# Mutating a minibinder against an IS3/IS911 family transposase

The target was a transposase of the IS3/IS911 family from Actinomycetes, possibly a single domain of it.

Target sequence: MGAPRKYPDELRERVIRLVLDARAEPGASAKGACQRIGSQLGISPETLRVWVAKAEVDAGTRPGVPSEVAERLAQLERENRELQQANKILKSASAFSRLSSTASAGSARLYR

Starting binder: SKEEEKKKAIKDYKEDMEESTKQIKKLEDGLLKVDEIEGYSDDQKKELKEVRELLIVHSKKNIKEDKEEIKKLS

The two are predicted to dock like this:
């Protein structure tokens, strides 16, 4: 697997709730809450900040792209770049073919 | 080399075991002092206690798994 240490989903969700409850206290801050809960549980505050931010976006209480949508967008952008690169190569190949075969059936290949 | 990859894997598992051991110690110490935590409600203290207990179980399981992986490499 090679993945970093993972916590069961149920446990992670309970930890997130602890951070959110701590942050909701009067005068508390997001950084302070993550440091306090992280210190109590032996989990880095940075890990907690990432978990909470994703949970808030997914719940719609924080502006941002939900994790599922962000992942799909990244995939589509990657595919778009690949297609644009292939299109550039095909345009160059078509231009070269036209120069090399000017009166032949080479024009019909432009649609492939 | 294969021998160097094996030594590095063993080192990584041992470091993970050390990290898990430190986390367990911190969690167990916190269980002994849960009523002394400032700025938390009784409901929050109860949830902290339950989460600590679950994290201890999970970290002990992780140590057992790391020991098994080291044995496979030894």
């Amino acid at each position: 697997m090679g993945a970093p240490r993972k916590y069961p989903d149920e446990l992670r969700e309970r930890v997130i709730r602890l951070v959110l409850d701590a942050r909701a206290e009067p005068g508390a801050s997001a950084k302070g809450a993550c440091q306090r809960i992280g210190s109590q549980l032996g989990i880095s505050p940075e890990t907690l900040r990432v978990w909470v931010a994703k949970a808030e976006v997914d719940a719609g209480t924080r502006p941002g792209v939900p994790s599922e949508v962000a992942e799909r967008l990244a995939q589509l952008e990657r595919e778009n770049r690949e297609l644009q690169q292939a299109n550039k190569i095909l345009k160059s190949a078509s231009a070269f073919s036209r120069l090399s075969s000017t009166a032949s059936a080479g024009s019909a290949r432009l649609y492939r | 080399s294969k021998e160097e990859e094996k030594k590095k894997a063993i080192k990584d598992y041992k470091e993970d075991m050390e990290e898990s051991t430190k986390q367990i110690k911190k969690l167990e110490d916190g269980l002994l002092k849960v009523d002394e935590i400032e700025g938390y409600s009784d409901d929050q203290k109860k949830e902290l206690k339950e989460v600590r207990e679950l994290l201890i179980v999970h970290s002990k399981k992780n140590i057992k798994e790391d020991k098994e992986e080291i044995k496979k490499l030894s």

Every structure and binding outcome described here was computed rather than measured.

Round 1. Mutating Gln23 to Leu, in the binder's first helix, left predicted binding about level. Leucine still lay against the target's Gly42 but could not make glutamine's hydrogen bonds to Arg5 and the Leu41 backbone, which therefore seemed dispensable.

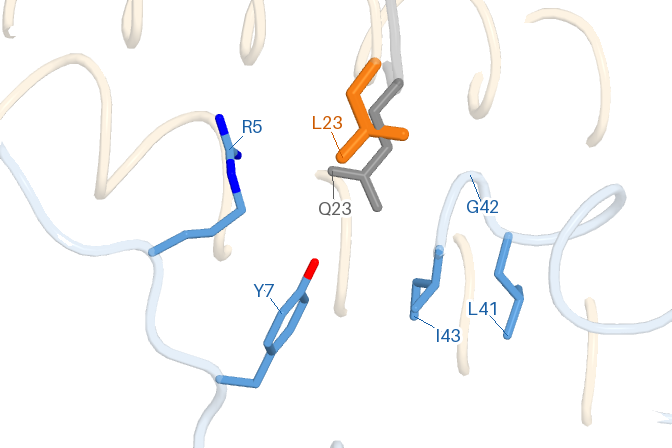
Binder Gln23 to Leu near target Arg5, Leu41 and Gly42, with the old side chain gray, the new one orange and target residues blue. Dashes in these pictures mark polar contacts in a single prediction; the text goes by what most predictions agree on, which may be fewer bonds.

Round 2. Leu55 to Ile, in the binder's second helix, was neither favored nor disfavored by the calculation. Both isomers rested against the target's Tyr7, Leu11 and Leu41, so this hydrophobic patch appeared to tolerate either shape.

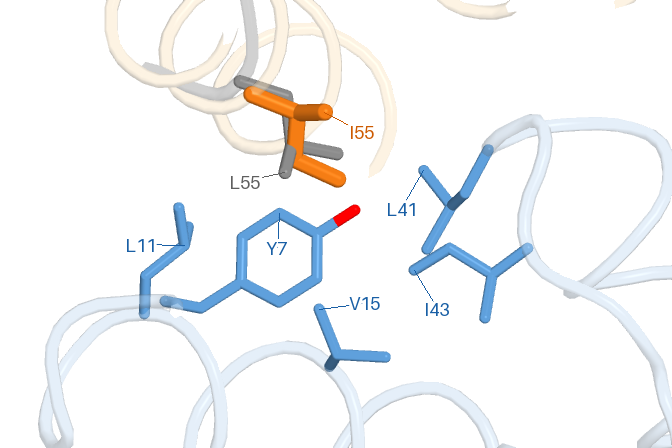
Binder Leu55 to Ile beside target Tyr7, Leu11 and Leu41.

Round 3. Asp16 to Asn, Leu48 to Ile and Glu50 to His together brought no appreciable predicted change. Removing the two acids broke salt bridges to the target's Arg5 and Arg14, while Ile48 kept target Leu18 but lost Leu41. A new bridge from binder Asp66 to target Arg5 may have compensated.

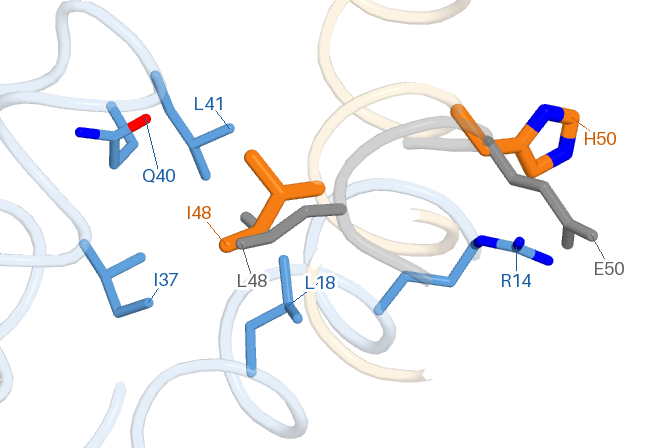
Binder Leu48 to Ile and Glu50 to His near target Arg14, Leu18 and Leu41.

Round 4. Leu27 to Lys, Glu47 to Met, Arg52 to Lys and Leu55 to Phe were computed to be neutral as a set. Lys27 and Lys52 hydrogen-bonded to the target backbone at Leu41 and Gln40, respectively, and Phe55 extended to target Ile43. Met47 traded a salt bridge with target Arg14 for packing against Arg17 and Asp21, and the binder's Ser20 and Gln23 lost hydrogen bonds. These changes may have cancelled out.

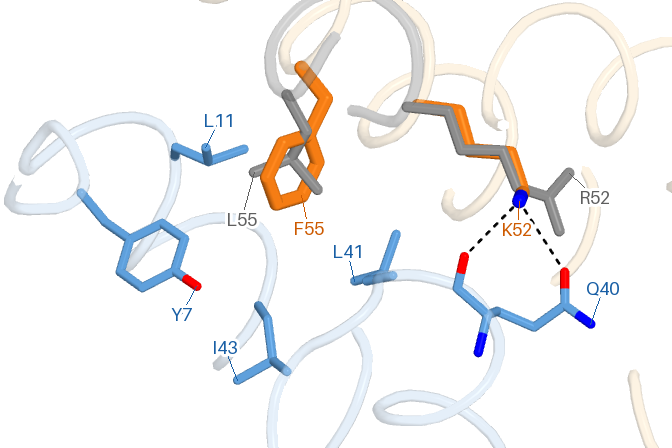
Binder Leu55 to Phe and Arg52 to Lys among target Tyr7, Leu11, Gln40, Leu41 and Ile43.

Round 5. Gln23 to Ala, Glu47 to Trp and Leu48 to Val were predicted to destabilize the complex severely. No reliable binding arrangement emerged, so contacts could not explain the result. Glu47 and Leu48 had both lain against the target's Leu18, where a bulky ring beside a shortened side chain may have fitted poorly.

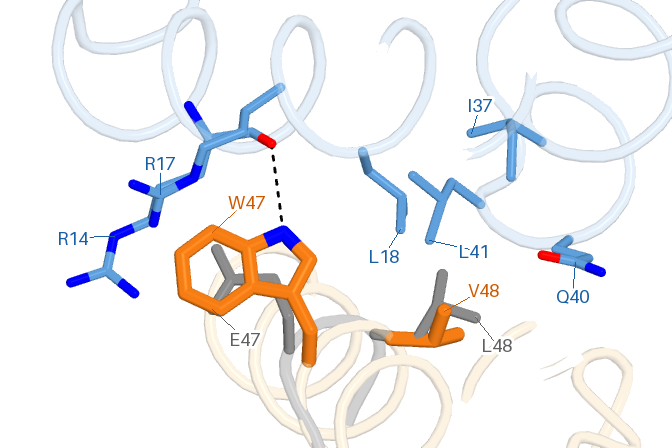
Binder Glu47 to Trp and Leu48 to Val near target Arg14, Leu18 and Leu41.

Round 6. Arg52 to Lys, this time alone, gave a predicted gain. Arginine had hydrogen-bonded to the target's Gln40; lysine did so too, but also bonded to its backbone and packed against it, as binder Leu48 now did. The slimmer side chain probably fitted this helical part of the target more closely. This variant became the incumbent.

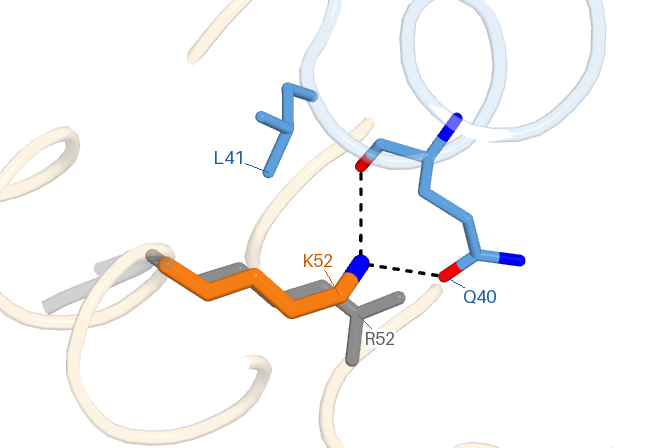
Binder Arg52 to Lys beside target Gln40 and Leu41.

Round 7. Lys26 to Pro, Glu47 to Arg and Leu55 to Val were disfavored by the calculation. Pro26 made no lasting contact and may have strained the first helix, since proline lacks a backbone amide hydrogen. Arg47 exchanged the bridge to target Arg14 for one to Asp21 but approached the like-charged Arg17. Val55 retained only target Leu11. The mutations' separate effects were unresolved.

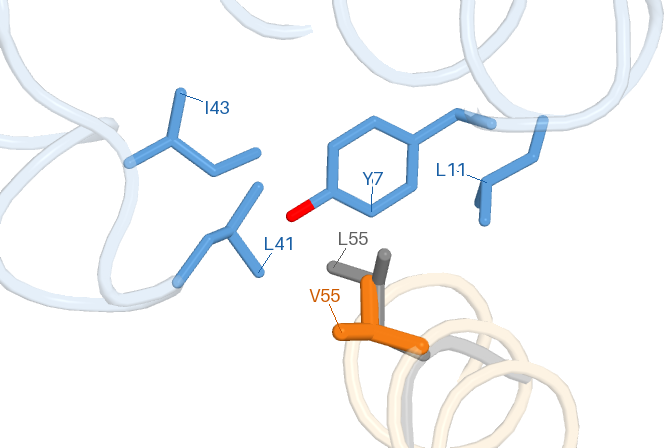
Binder Leu55 to Val near target Tyr7, Leu11 and Leu41.

Round 8. The calculation favored the combination of Gln23 to Phe, Lys26 to His, Ile37 to Glu and Leu55 to Ala. Phe23 left the target's Leu41 and Gly42 to pack against Lys6 and Tyr7, and binder Glu19 gained a salt bridge to that lysine. His26 hydrogen-bonded to the backbone of target Ser39, which lysine had only grazed. Ala55 kept just target Tyr7, while Glu37, in the binder's loop, scarcely reached target Gln40, much like isoleucine. The new ring may have offset the packing lost at position 55, though no mutation was isolated. All four entered the incumbent.

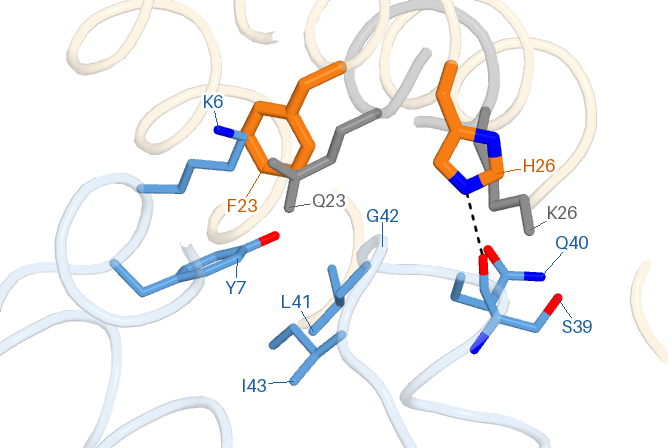
Binder Gln23 to Phe and Lys26 to His near target Lys6, Tyr7 and Ser39.

Round 9. Leu27 to Phe, Glu37 to Asp, Glu47 to Leu and Ala55 to Met produced a large predicted loss. The complex was too uncertain for its contacts to be read. Enlarging positions 27 and 55 may have crowded the target's Leu41 and Tyr7 now that binder Phe23 was present, and Leu47 could not form a salt bridge with target Arg14.

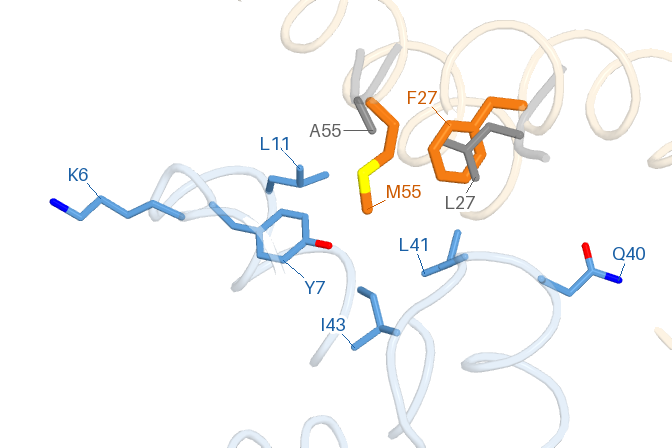
Binder Ala55 to Met and Leu27 to Phe near target Tyr7, Leu11 and Leu41.

Round 10. Tyr40 to Leu, Gln44 to Phe and Leu54 to Ala were predicted to stabilize the complex. Gln44 had only skimmed the target, whereas Phe44, in the second helix, covered target Leu18, Asp21, Ala22 and Ile37. Burying this largely hydrophobic surface plausibly helped. In the binder's loop, Leu40 met target Arg36 where tyrosine had met Ile37; Glu37 gained a salt bridge to that arginine, and the Glu38 backbone a hydrogen bond. Ala54 still touched target Leu11. The three mutations were carried forward together.

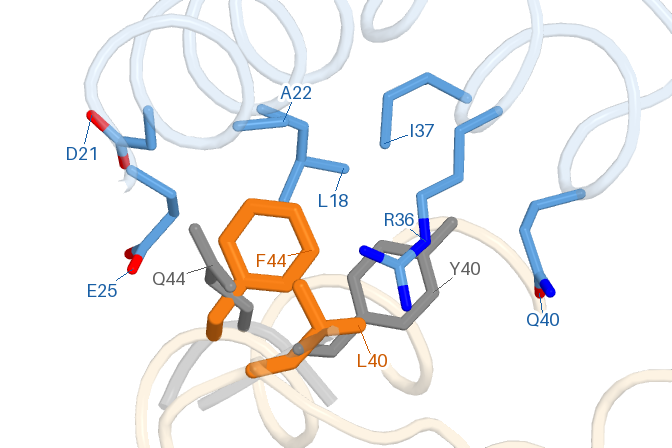
Binder Gln44 to Phe and Tyr40 to Leu among target Leu18, Asp21, Ala22, Arg36 and Ile37.

Round 11. Phe23 to Leu, Leu27 to Gln and Asn62 to Met amounted to a predicted loss. Leu23 lay against target Gly42 instead of Lys6 and Tyr7. Met62 exchanged a hydrogen bond to the target's Arg5 backbone for packing on Lys6, and binder Asp16 lost its bridge to Arg5. Gln27 added a bond to the target's Leu41 backbone, apparently too little to offset the disturbed contacts near the target's N-terminus.

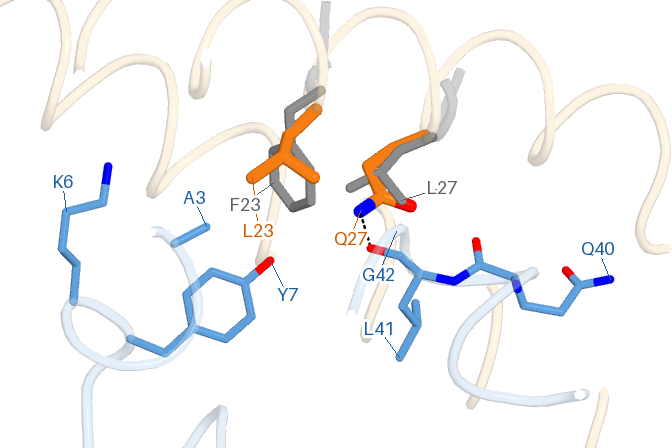
Binder Phe23 to Leu and Leu27 to Gln near target Lys6, Tyr7, Leu41 and Gly42.

Round 12. Glu38 to Arg, Glu50 to Ala, Lys52 to Leu and Ala55 to Tyr were strongly disfavored by the calculation. No trustworthy complex was obtained, leaving the cause uncertain. The new side chains could neither bridge to target Arg14 from position 50 nor hydrogen-bond to Gln40 from position 52. Arg38 may also have repelled target Arg36, and Tyr55 may have been too bulky beside binder Phe23.

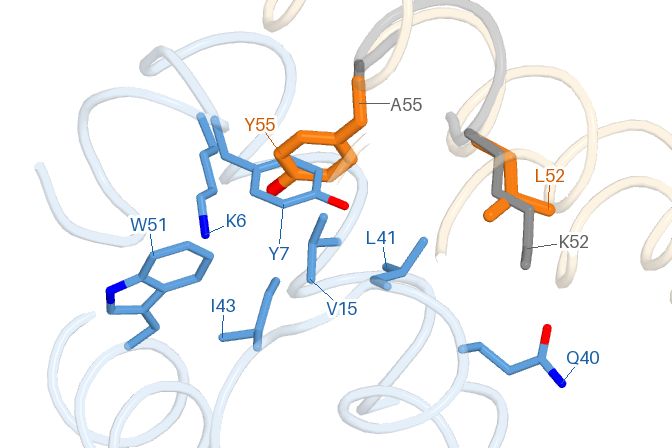
Binder Ala55 to Tyr and Lys52 to Leu, overlaid on the incumbent's pose, near target Tyr7, Gln40 and Leu41.

Round 13. Glu37 to Leu made little predicted difference. This loop residue gave up a salt bridge to target Arg36 and a hydrogen bond to Gln40, and packed against Gln40 instead. Nonpolar contact seemed an adequate substitute, and the incumbent kept glutamate.

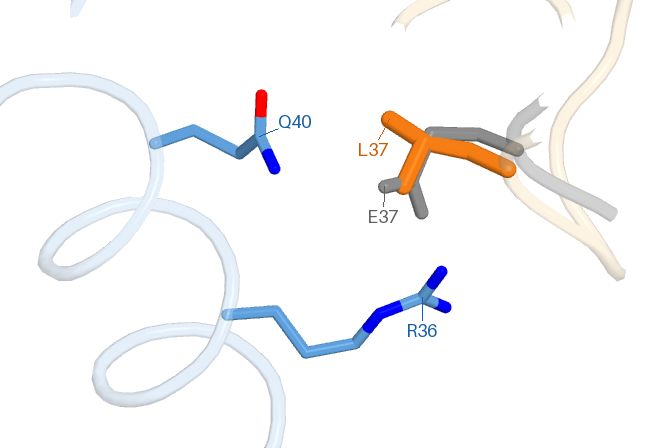
Binder Glu37 to Leu beside target Arg36 and Gln40.

Round 14. His26 to Ser, Glu37 to Ser and Asp66 to Tyr were predicted to destabilize the complex. Both serines appeared too short to hold the target, forfeiting bonds to its Ser39, Arg36 and Gln40. Tyr66 merely brushed target Met1, where aspartate had paired with Arg5. Unlike in the previous round, little replaced the missing polar contacts.

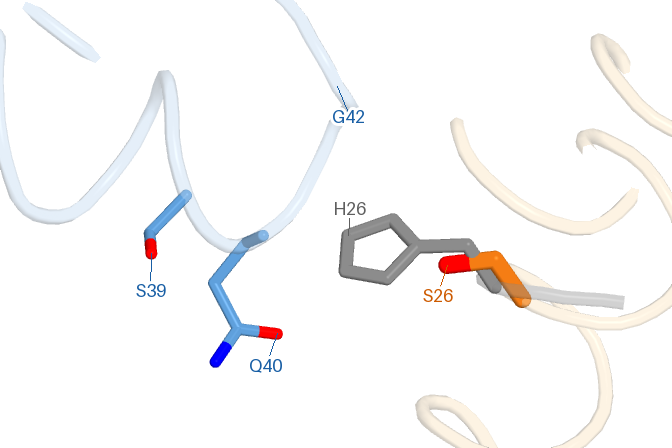
Binder His26 to Ser near target Ser39, Gln40 and Gly42.

Round 15. A predicted loss followed Phe44 to Ala, Glu50 to Ile and Asn62 to Arg. Ala44 largely vacated the surface around the target's Leu18 and Ala22, and Ile50 lost the bridge to target Arg14. Arg62 kept the backbone hydrogen bond but brought positive charge close to target Arg5, which lost its bridge to binder Asp16. Any of these could have contributed.

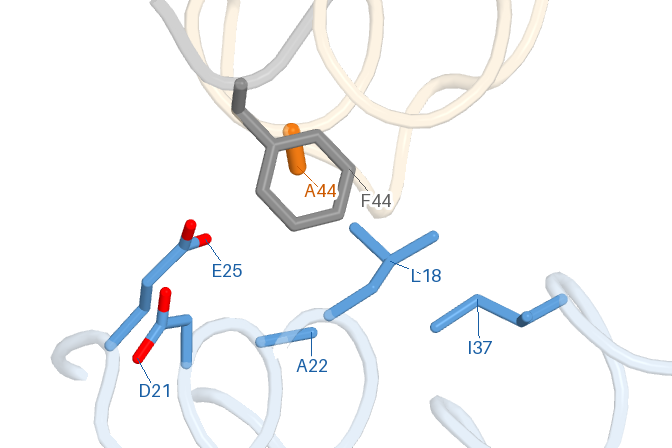
Binder Phe44 to Ala near target Leu18, Asp21, Ala22 and Ile37.

Round 16. Leu48 to Phe was disfavored by the calculation. The ring kept leucine's contacts with target Gln40 and Leu41 and added Leu18 and Ile37, yet the binder's Glu19 and Phe23 both lost hold of target Lys6. The extra bulk probably shifted the binder, improving local packing at the expense of distant contacts.

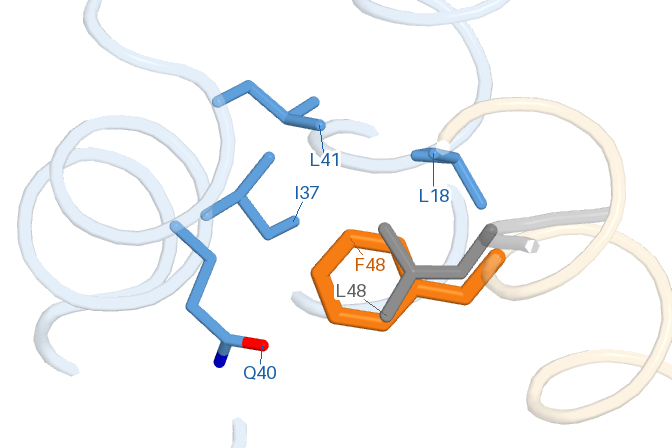
Binder Leu48 to Phe among target Leu18, Ile37, Gln40 and Leu41.

The best design was the incumbent from round 10, which combined the mutations of rounds 6, 8 and 10. It showed a large predicted gain over the start and a confidently modelled interface.

Final binder: SKEEEKKKAIKDYKEDMEESTKFIKHLEDGLLKVDEEEGLSDDFKKELKEVKEAAIVHSKKNIKEDKEEIKKLS

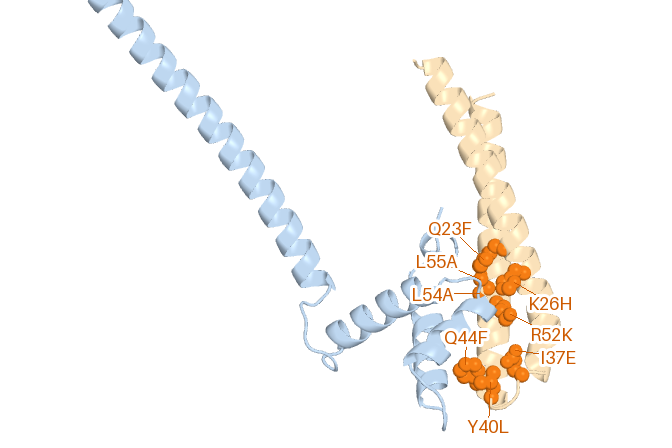
The final complex, with the target pale blue, the binder pale orange and side chains that differ from the start shown as orange spheres.

The predictions favored a hydrophobic center on the binder, with Leu27, Leu48 and Val51 against the target's Leu41. Aromatic rings flanked it, Phe23 on target Lys6 and Tyr7 and Phe44 around target Leu18 and Ala22, although both arrived in groups of mutations. Alanine sufficed at binder positions 54 and 55. Lys52, bonding to target Gln40, was the only mutation favored in isolation, and His26 supplied a further hydrogen bond to the target backbone.

Around this center, the favored design set acids against the target's basic residues: Asp16 and Asp66 at Arg5, Glu19 at Lys6, Glu47 and Glu50 at Arg14, and Glu37 at Arg36. Several of these pairs were replaceable, and leucine served about as well at position 37. The predictions argued against phenylalanine at binder position 48. Less directly, they argued against added positive charge near the target's arginines, proline in the first helix, bulk at position 55 once Phe23 was present, and shortening side chains without replacing their contacts.